# Antibody contacts on a bacterial peroxiredoxin

The target is a bacterial thioredoxin-dependent peroxiredoxin.

Target sequence: MLQIGDQAPDFTLKTTTGDSFRLSEQRGQRAIVLYFYPKDDTPGCTAEACSFRDQYQDFQDLGAEVVGVSSDSEASHQKFTQKHRLPFPLLADVGGQVRKLYEVPRALLGLLPGRVTFVIDKEGMIRYIFNSMNRATDHVETAKKVLAELNQA

Starting antibody Fv, numbered sequentially along each chain: VH: EVQLVESGGGVVQPGRSLRLSCAASGFGDGVYRDHWVRQAPGKGLEWVAVISKNGRNIYYADSVKGRFTISRDNSKSTLYLQMNNLRAEDTAVYYCARSEILEVPDSSGRLLSIFYWGQGTLVTVSS VL: QSVLTQPPSVSAAPGQKVTISCSGSSSNIGLFGVSWYQQLPGTAPKLLIYDNSNRPSGIPDRFSGSKSGTSATLGITGLQTGDEADYYCGTWDLRLFGYVFGGGTKLTVL

Structure prediction before any mutation:
């Protein structure tokens, strides 16, 4: 099971524009808020994405990029992004292989993909893990708190 | 049933080296990290180092960085602490300890509590 | 400072209640669950409380824990002479990237 202090496993997934996103290429450039969510355009996932959107400037000011991951298609992500004007990339983990690599547990007795946020520092190390299915917007507030602490000198 | 047993403590002169061992027995498979924690005579607990089960994630307290090395041999269920350039302030009882990592709903940072402790081994650094 | 602060000592009579405080910061207690450890004289530490308020198997319910903001509290009711020990709080620290303990509290049962 991935833990605080583990190197974040590398992966490559496609963004909404068809470009490739590779996690290891972000190392040295910025922190990453990597959040896994169950499904596009559901109430909890919409609230989470919109809260990341509404606070996106704060994440940029903290030297971080926000990256969302679900098993929805690129086309679904494009619609979700456009509908809610999301300023950050969504990655298509079709087949759920990256979710498995990150050991994101299923929720509701295996009925749903889980909701987990990883805060990954500039060196690629996992600094915090927050797992909550029902407290969807707390993922955003927790990630901000962690990044603020990491930026204090 | 579960047990952590330290060995290798003793009296050494400043500047010398010493290697501690910790034998783990009775544990099942699980997600855990192993620690060294020390306690100087009459003083409190001081965390020294941690190593993950697979050996790939290692962290040290600032007071020992560059001098101490934590390692493990999973085929022998043994944890090690190599202590180089020992100083008088390293005099302490050294405990081997194991934390379990638990995934709890609504949890923050997966649990890092130290569930198991050995009996300790005394290291005295004296001329 | 990110060091966890505990009172150096507390005392009470058998049958009474005490509380032991642990004061930390937003980089430790504010983000991570707090554990409490009991160290009886001449023995290794033992886990009393994990994740702020949970008791491992075998720990009686007269031991309790809580957390508010960046502070944690251990409560002990129905004090017994066998509770005379040193008590430590502990948790992870995000900025130090390591585990930290409080300085310890000596409980005397008079």
């Amino acid at each position: 099971m991935l833990q605080i202090g583990d190197q974040a496993p590398d992966f490559t997934l496609k963004t909404t524009t068809g470009d490739s996103f590779r996690l290891s290429e972000q190392r040295g450039q910025r922190a990453i808020v990597l959040y896994f969510y169950p499904k596009d355009d559901t109430p909890g996932c919409t609230a989470e994405a919109c809260s990341f959107r509404d606070q996106y400037q704060d994440f940029q000011d903290l030297g971080a990029e926000v990256v969302g991951v679900s098993s929805d298609s690129e086309a679904s992500h494009q619609k979700f992004t456009q509908k809610h004007r999301l300023p950050f990339p969504l990655l298509a983990d079709v087949g759920g292989q990256v979710r498995k690599l990150y050991e994101v547990p299923r929720a509701l007795l295996g009925l749903l993909p889980g909701r987990v946020t990883f805060v990954i520092d500039k060196e690629g190390m996992i600094r915090y893990i927050f797992n909550s299915m029902n407290r969807a917007t707390d993922h955003v507030e927790t990630a901000k708190k962690v990044l603020a602490e990491l930026n204090q000198a | 049933e579960v047990q952590l047993v330290e060995s290798g403590g003793g009296v050494v002169q400043p500047g010398r080296s010493l290697r501690l061992s910790c034998a783990a027995s009775g544990f099942g498979d699980g997600v855990y990290r192993d620690h060294w924690v020390r306690q100087a005579p009459g003083k409190g607990l001081e965390w020294v180092a941690v190593i993950s089960k697979n050996g790939r994630n290692i962290y040290y307290a600032d007071s020992v960085k560059g001098r101490f090395t934590i390692s493990r041999d999973n085929s022998k269920s043994t944890l090690y602490l190599q202590m180089n350039n020992l100083r008088a302030e390293d005099t302490a009882v050294y405990y081997c300890a194991r934390s379990e990592i638990l995934e709890v709903p609504d949890s923050s940072g997966r649990l890092l509590s130290i569930f198991y402790w050995g009996q300790g081994t005394l290291v005295t650094v004296s001329s | 400072q990110s060091v966890l602060t505990q009172p150096p000592s507390v005392s009470a009579a058998p049958g009474q209640k005490v509380t032991i405080s642990c004061s930390g910061s937003s980089s430790n207690i504010g983000l991570f669950g707090v554990s409490w450890y009991q160290q009886l004289p001449g023995t290794a530490p033992k886990l009393l409380i994990y994740d702020n308020s949970n008791r491992p198997s075998g720990i009686p319910d007269r031991f309790s824990g809580s957390k508010s903001g960046t502070s944690a509290t251990l409560g002990i009711t129905g004090l017994q002479t066998g509770d005379e020990a040193d008590y430590y709080c502990g948790t992870w620290d995000l900025r130090l990237f390591g585990y930290v303990f409080g300085g310890g509290t000596k409980l005397t049962v008079l």

All structures and effects on binding here are a model's predictions, not measured results.

## The N-terminal loop and the nearby strand

The L:F97W variant's predicted affinity rises above that of the starting design. (H: and L: mark the antibody's heavy and light chains; unprefixed residues belong to the target.) In CDR-L3, L:Phe97 rests against Ile4 and Gly5 of the N-terminal loop and Arg127 of the strand. Tryptophan keeps these contacts and also reaches Met125. The extra buried surface probably outweighs a hydrogen bond lost between H:Arg33 and Gln3. This variant becomes the working design.

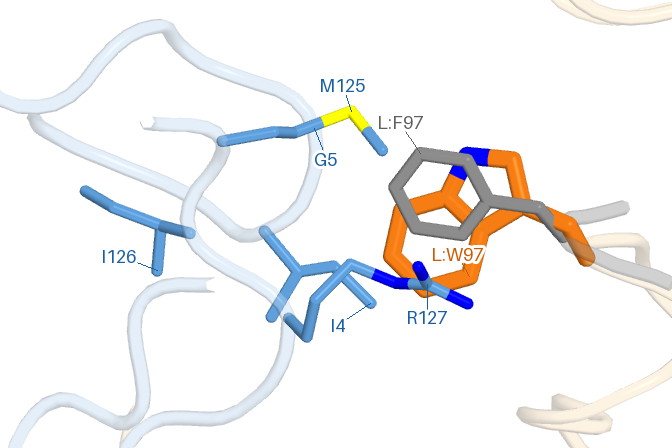
L:F97W beside Ile4, Gly5, Met125 and Arg127, with the old side chain gray, the new one orange and target residues blue. Here and below, any dashes link polar atoms that lie close in one sampled model; some don't hold up in repeat predictions, and the text doesn't count them.

With H:R33Y/H:Y59F, predicted binding falls below that of the working design. In CDR-H1, H:Arg33 forms a salt bridge with Asp6 and a hydrogen bond to the Ile4 backbone, whereas tyrosine only leans on Gln3. In CDR-H2, phenylalanine lacks the hydroxyl that links H:Tyr59 to the Gly5 backbone, and it hardly meets the loop. Losing these polar contacts together may explain the drop. Neither replacement is kept.

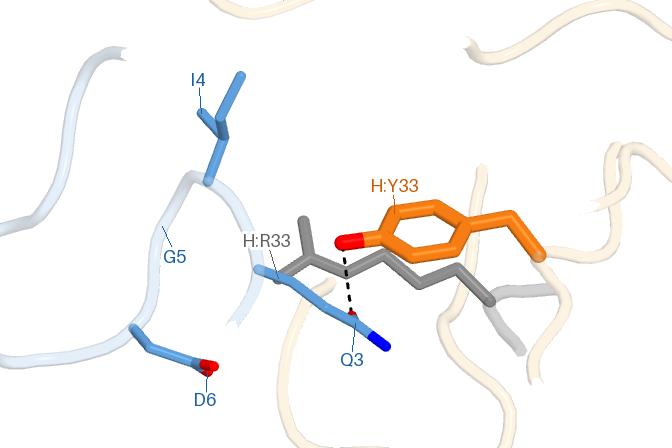
H:R33Y beside Gln3, Ile4, Gly5 and Asp6.

Carrying H:D106P, the binder is expected to bind less well than the working design. H:Asp106 in CDR-H3 pairs backbone to backbone with Asn131 and hydrogen-bonds to Ser132. Proline has no backbone NH or polar side chain, and it makes no lasting contact. H:Glu103 and H:Ser107 also lose their bonds to Asn131, suggesting a wider disturbance of the loop. Aspartate stays.

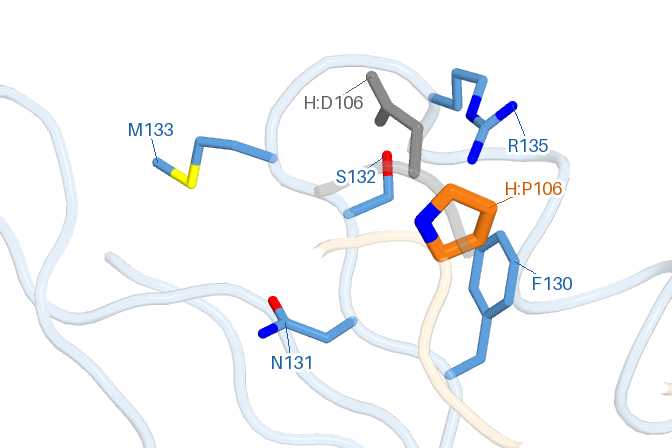
H:D106P near Asn131, Ser132 and Arg135.

The H:L112Y variant's affinity is estimated to be close to that of the working design. H:Leu112 in CDR-H3 lies against Ile4. Tyrosine preserves that contact and adds a hydrogen bond to the Ile4 backbone. A new bond can be worth little if it merely replaces one to water, as may happen here. Leucine is retained.

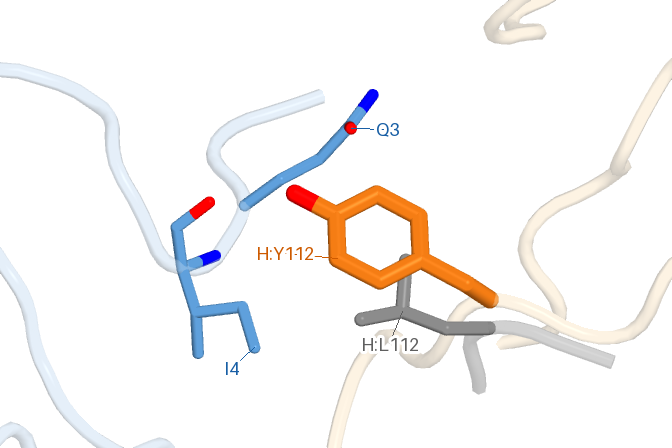
H:L112Y beside Gln3 and Ile4.

## The C-terminal helix and the flanking loops

The L:L94Y/L:R95W variant's predicted affinity sinks far below that of the working design. In CDR-L3, L:Leu94 bonds to Arg127 through its backbone and nestles among Arg127, Val146, Glu149 and Leu150. L:Arg95 lies along Glu149 and hydrogen-bonds to Gln152. With both aromatics present, the model cannot place the antibody reliably, so there are no new contacts to interpret. The rings may be too bulky for this spot, and the pair is dropped.

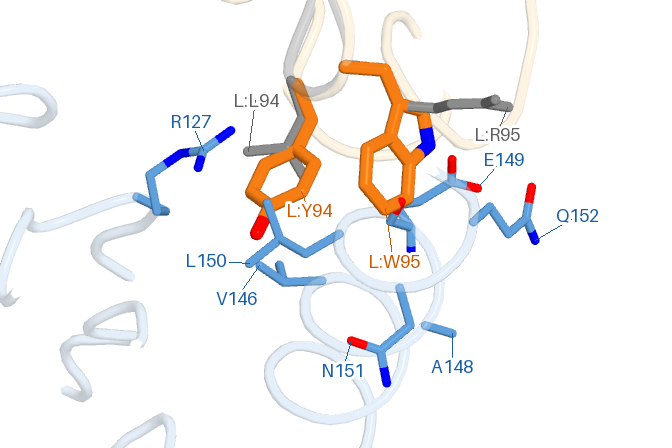
L:L94Y/L:R95W laid onto the earlier design's pose, near Arg127, Val146, Glu149, Leu150 and Gln152.

H:S52R/L:S26V raises predicted binding relative to the working design. H:Ser52 in CDR-H2 has no stable contact, but the longer arginine reaches the Met1 backbone, lies against Gln3 and takes over the Asp6 salt bridge from H:Arg33. In CDR-L1, valine trades the hydrogen bond between L:Ser26 and Glu149 for packing against that residue. Either change could contribute, and both enter the working design.

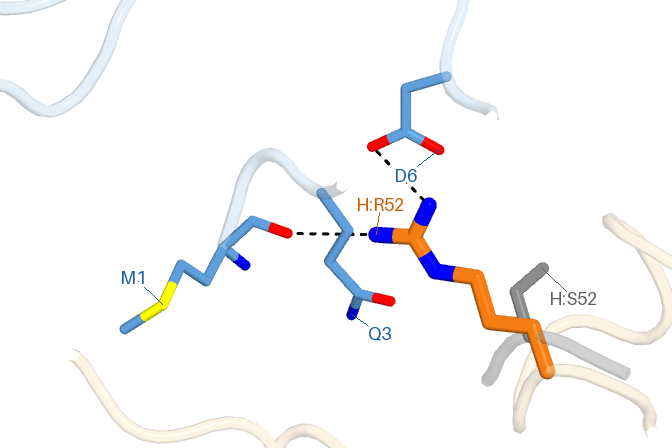
H:S52R beside Met1, Gln3 and Asp6.

## CDR-H3 and CDR-L1 along the strand and helix

Carrying H:G109Y/L:L31F, the binder is predicted to be much weaker than the working design. H:Gly109 in CDR-H3 only grazes Ile129; tyrosine presses against it, while H:Arg110 loses its own contact there. In CDR-L1, phenylalanine keeps L:Leu31's backbone bond to Tyr128 and its packing against Tyr128, Lys145 and Val146, and adds Glu149. These contacts do not explain so large a loss, although crowding or loop strain might. Both replacements are discarded.

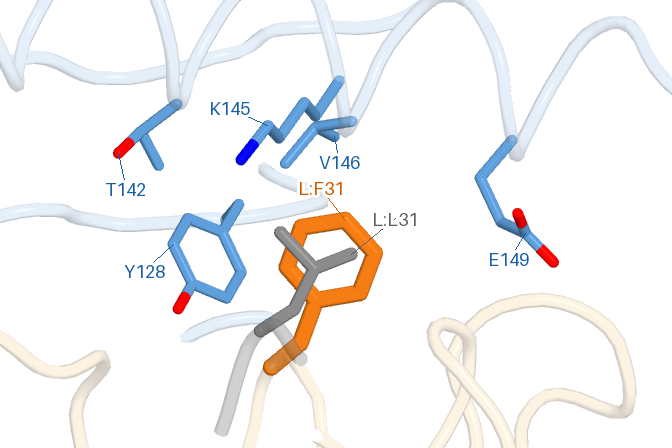
L:L31F among Tyr128, Lys145, Val146 and Glu149.

The H:R110Y variant's estimated affinity is similar to that of the working design. H:Arg110 in CDR-H3 touches Met1, Phe118 and Ile129 and bonds to the backbones of Leu2, Tyr102 and Glu103. Tyrosine exchanges all this for packing on Ile4, and bonds from H:Arg52 to Met1 and H:Glu103 to Asn131 also disappear. The level outcome suggests that the arginine's network is worth less than it appears. With nothing gained, arginine remains.

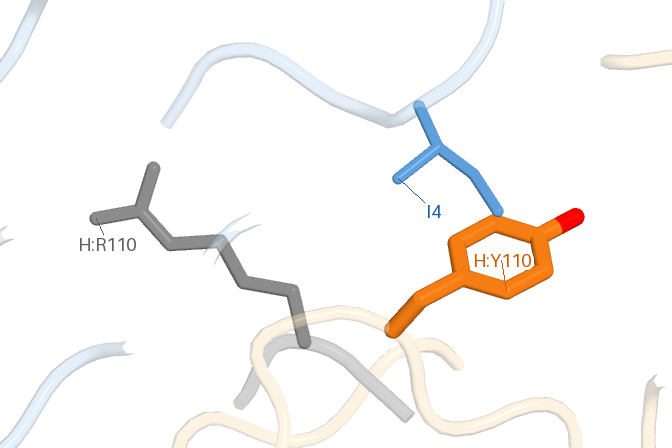
H:R110Y beside Ile4, with the old binder laid onto the new pose.

The H:S107Y/L:L31Y variant's modelled affinity falls far below that of the working design. H:Ser107 in CDR-H3 pairs with the Asn131 backbone, and L:Leu31 sits between strand and helix. The variant yields no dependable pose and is set aside. Both designs with an aromatic at L:31 fare poorly, but each also puts tyrosine into CDR-H3, so the cause remains open.

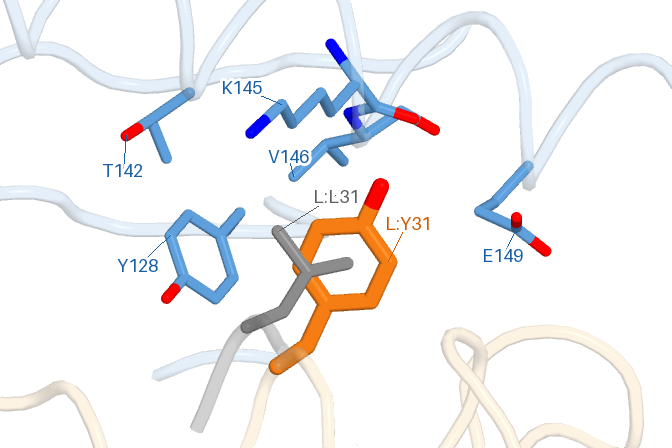
L:L31Y near Tyr128, Lys145, Val146 and Glu149.

## The N-terminal contacts and the helix rim

H:R33Q/L:Y99R lifts predicted binding above that of the working design. Glutamine gives up H:Arg33's contacts with Gln3 and the Ile4 backbone, and neither residue at L:99, in CDR-L3, holds steadily to the target. The contacts therefore do not explain the gain. Unlike in the earlier H:R33Y design, H:Arg52 now pairs with Asp6, which may make H:Arg33 dispensable. Both replacements are carried forward.

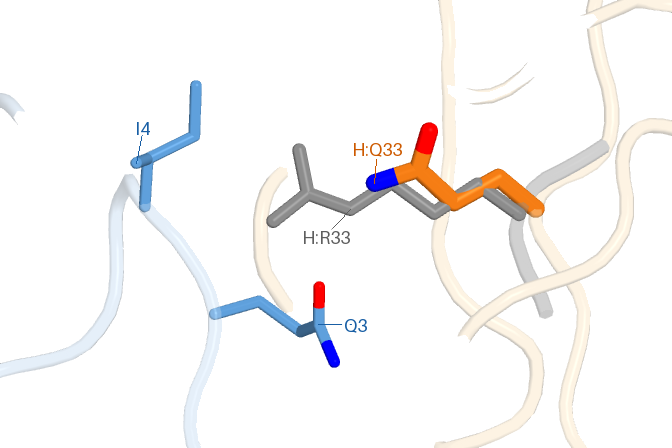
H:R33Q near Gln3 and Ile4.

Carrying H:P105G/L:S27Q, the binder is expected to be far weaker than the working design. In CDR-H3, proline and glycine alike only brush Asn131. In CDR-L1, glutamine rests on Glu149 as L:Ser27 does. H:Ser108, however, loses its contact with Tyr128. Exchanging rigid proline for flexible glycine may loosen CDR-H3, though the glutamine could share responsibility. The pair is not kept.

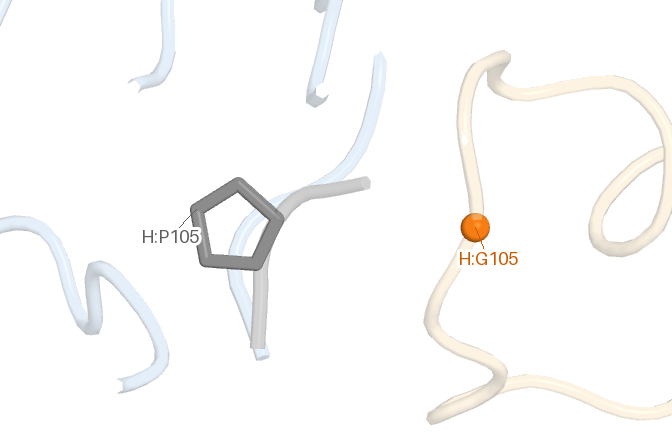
H:P105G, with the old binder laid onto the new pose and no target residue near enough to draw.

The L:V26L/L:F32I variant's affinity is estimated to be lower than that of the working design. Both CDR-L1 positions keep their partners: Lys145 and Glu149 for L:26, and Tyr128 for L:32. Yet L:Leu94 loses its packing on Arg127 and Leu150 and meets Tyr128 instead. The altered side-chain shapes may unseat this neighbouring loop. Valine and phenylalanine stay.

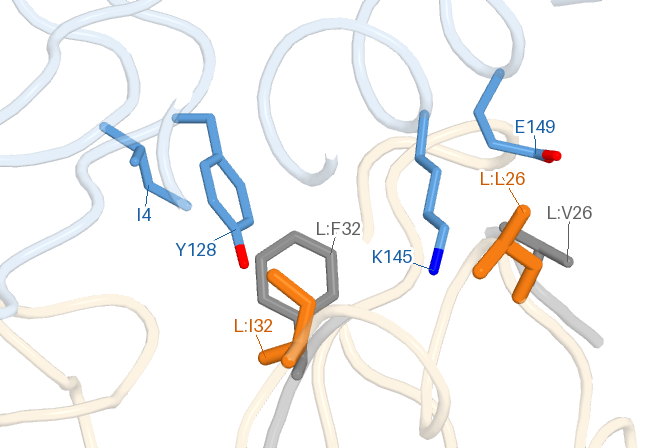
L:V26L/L:F32I near Ile4, Tyr128, Lys145 and Glu149.

The H:R52S/H:L102V variant's predicted affinity stays level with that of the working design. Returning H:52 to serine removes the Asp6 salt bridge and the bond to the Met1 backbone. In CDR-H3, valine loses H:Leu102's faint contact with Met1. Unless the valine somehow compensates, the salt bridge matters little in this background, which cautions against crediting H:Arg52 for the earlier gain. The working design is unchanged.

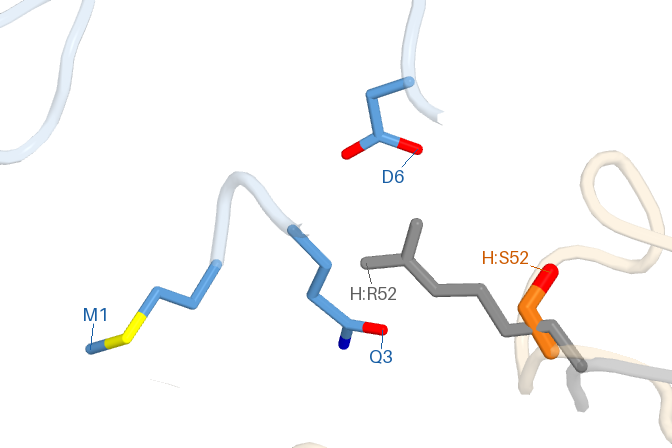
H:R52S near Met1, Gln3 and Asp6.

H:V31S leaves predicted binding about equal to that of the working design. H:Val31 in CDR-H1 lies against Met1, whereas serine hydrogen-bonds to its backbone. The chain end seems to accept a small nonpolar or polar partner equally well. Valine is retained.

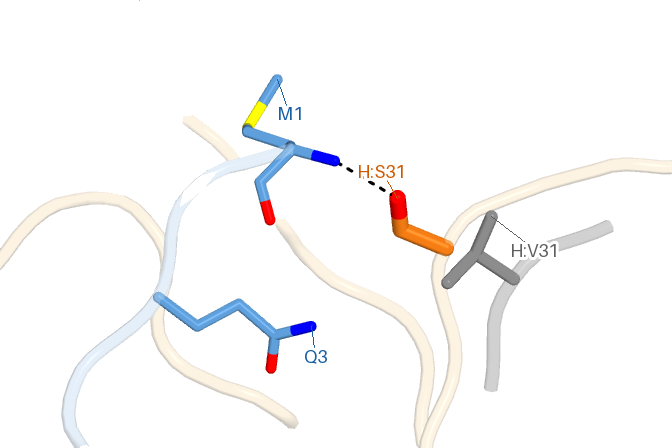
H:V31S beside Met1 and Gln3.

Carrying L:V26E/L:S27E, the binder is modelled as weaker than the working design. L:Val26 packs against Lys145 and Glu149, and L:Ser27 against Glu149. Glutamate at L:26 gains a salt bridge to Lys145, but glutamate at L:27 brings negative charge close to Glu149. Repulsion and the cost of stripping water from the acids plausibly outweigh the bridge. Neither is adopted.

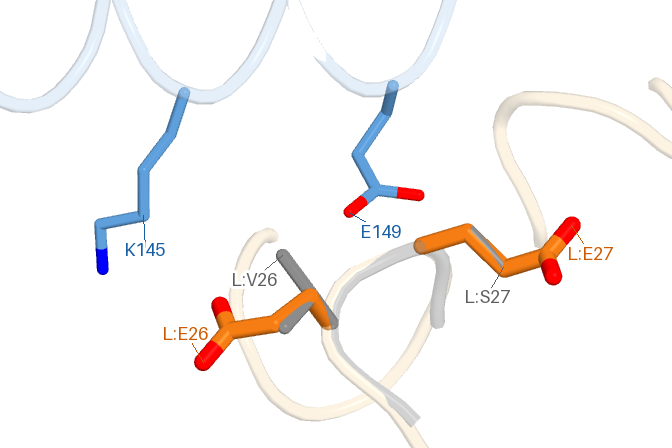
L:V26E/L:S27E beside Lys145 and Glu149.

The H:N57K/H:L112Y variant's affinity is estimated to be near that of the working design. H:Asn57 in CDR-H2 hydrogen-bonds to Asp6; lysine, despite its positive charge, bonds to the Gly5 backbone instead. Tyrosine at H:112 turns a slight touch on Gln3 into packing and a hydrogen bond, while H:Arg52 loses its bond to Met1. These exchanges appear to cancel, and the pair is left out.

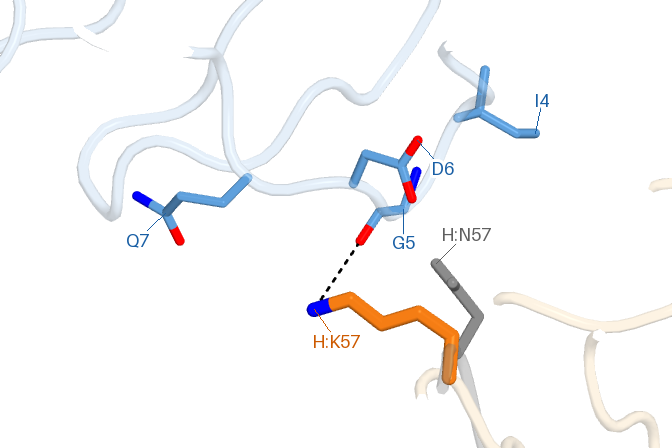
H:N57K near Ile4, Gly5, Asp6 and Gln7.

The L:W92Y variant's computed affinity is about the same as that of the working design. Either ring at this CDR-L3 position rests on Ile4. With tyrosine, L:Trp97 loses contact with Ile4, while H:Arg110 reaches Phe118 and the L:Gly30 backbone bonds to Lys145. Both aromatics seem adequate, and tryptophan stays.

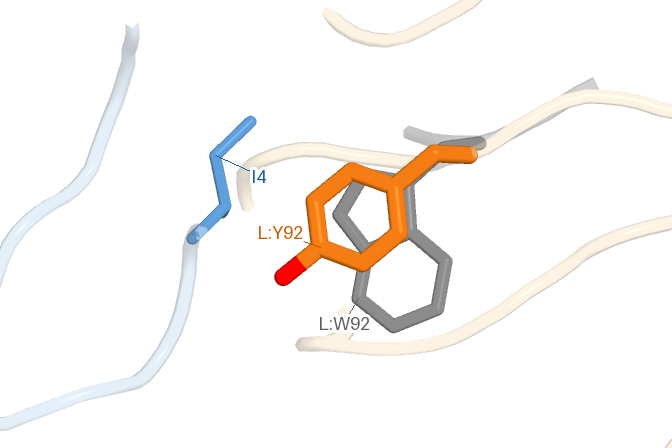
L:W92Y beside Ile4.

## The whole interface

The best design carries H:R33Q/H:S52R/L:S26V/L:F97W/L:Y99R. Its predicted binding is far stronger than that of the starting antibody, and its interface is modelled with confidence.

Final sequence: VH: EVQLVESGGGVVQPGRSLRLSCAASGFGDGVYQDHWVRQAPGKGLEWVAVIRKNGRNIYYADSVKGRFTISRDNSKSTLYLQMNNLRAEDTAVYYCARSEILEVPDSSGRLLSIFYWGQGTLVTVSS VL: QSVLTQPPSVSAAPGQKVTISCSGSVSNIGLFGVSWYQQLPGTAPKLLIYDNSNRPSGIPDRFSGSKSGTSATLGITGLQTGDEADYYCGTWDLRLWGRVFGGGTKLTVL

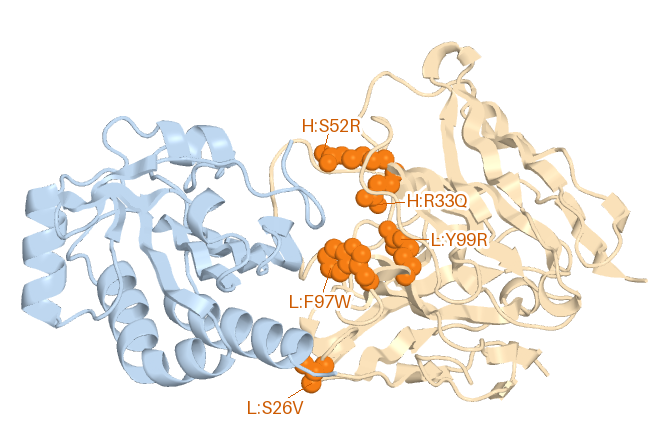
The final complex, with the target pale blue, the binder pale orange and side chains that differ from the start as orange spheres.

The predictions favor a binder that spans the N-terminal loop, the strand around Arg127 and Tyr128, and the C-terminal helix. The clearest preference is for tryptophan at L:97, covering Ile4, Met125 and Arg127; it is the only gain traced to a single replacement. Leucines at L:31 and L:94 pack between strand and helix and make backbone hydrogen bonds to Tyr128 and Arg127. Around them, the best design keeps phenylalanine at L:32, tryptophan or an equally tolerated tyrosine at L:92, and arginine at L:95. Small, uncharged residues at L:26 and L:27 appear to suit Lys145 and Glu149.

At the N-terminal loop, H:Arg52, H:Asn57 and H:Tyr59 offer polar partners to Asp6 and the exposed backbone. This edge is fairly tolerant, and extra hydrogen bonds there do not reliably improve predicted affinity.

The predictions disfavor proline at H:106. With less certainty, because the replacements come in pairs, they also argue against aromatics at L:31, L:94, L:95, H:107 and H:109, losing H:Pro105, stripping the polar contacts of H:33 and H:59 together, and placing acids beside Glu149.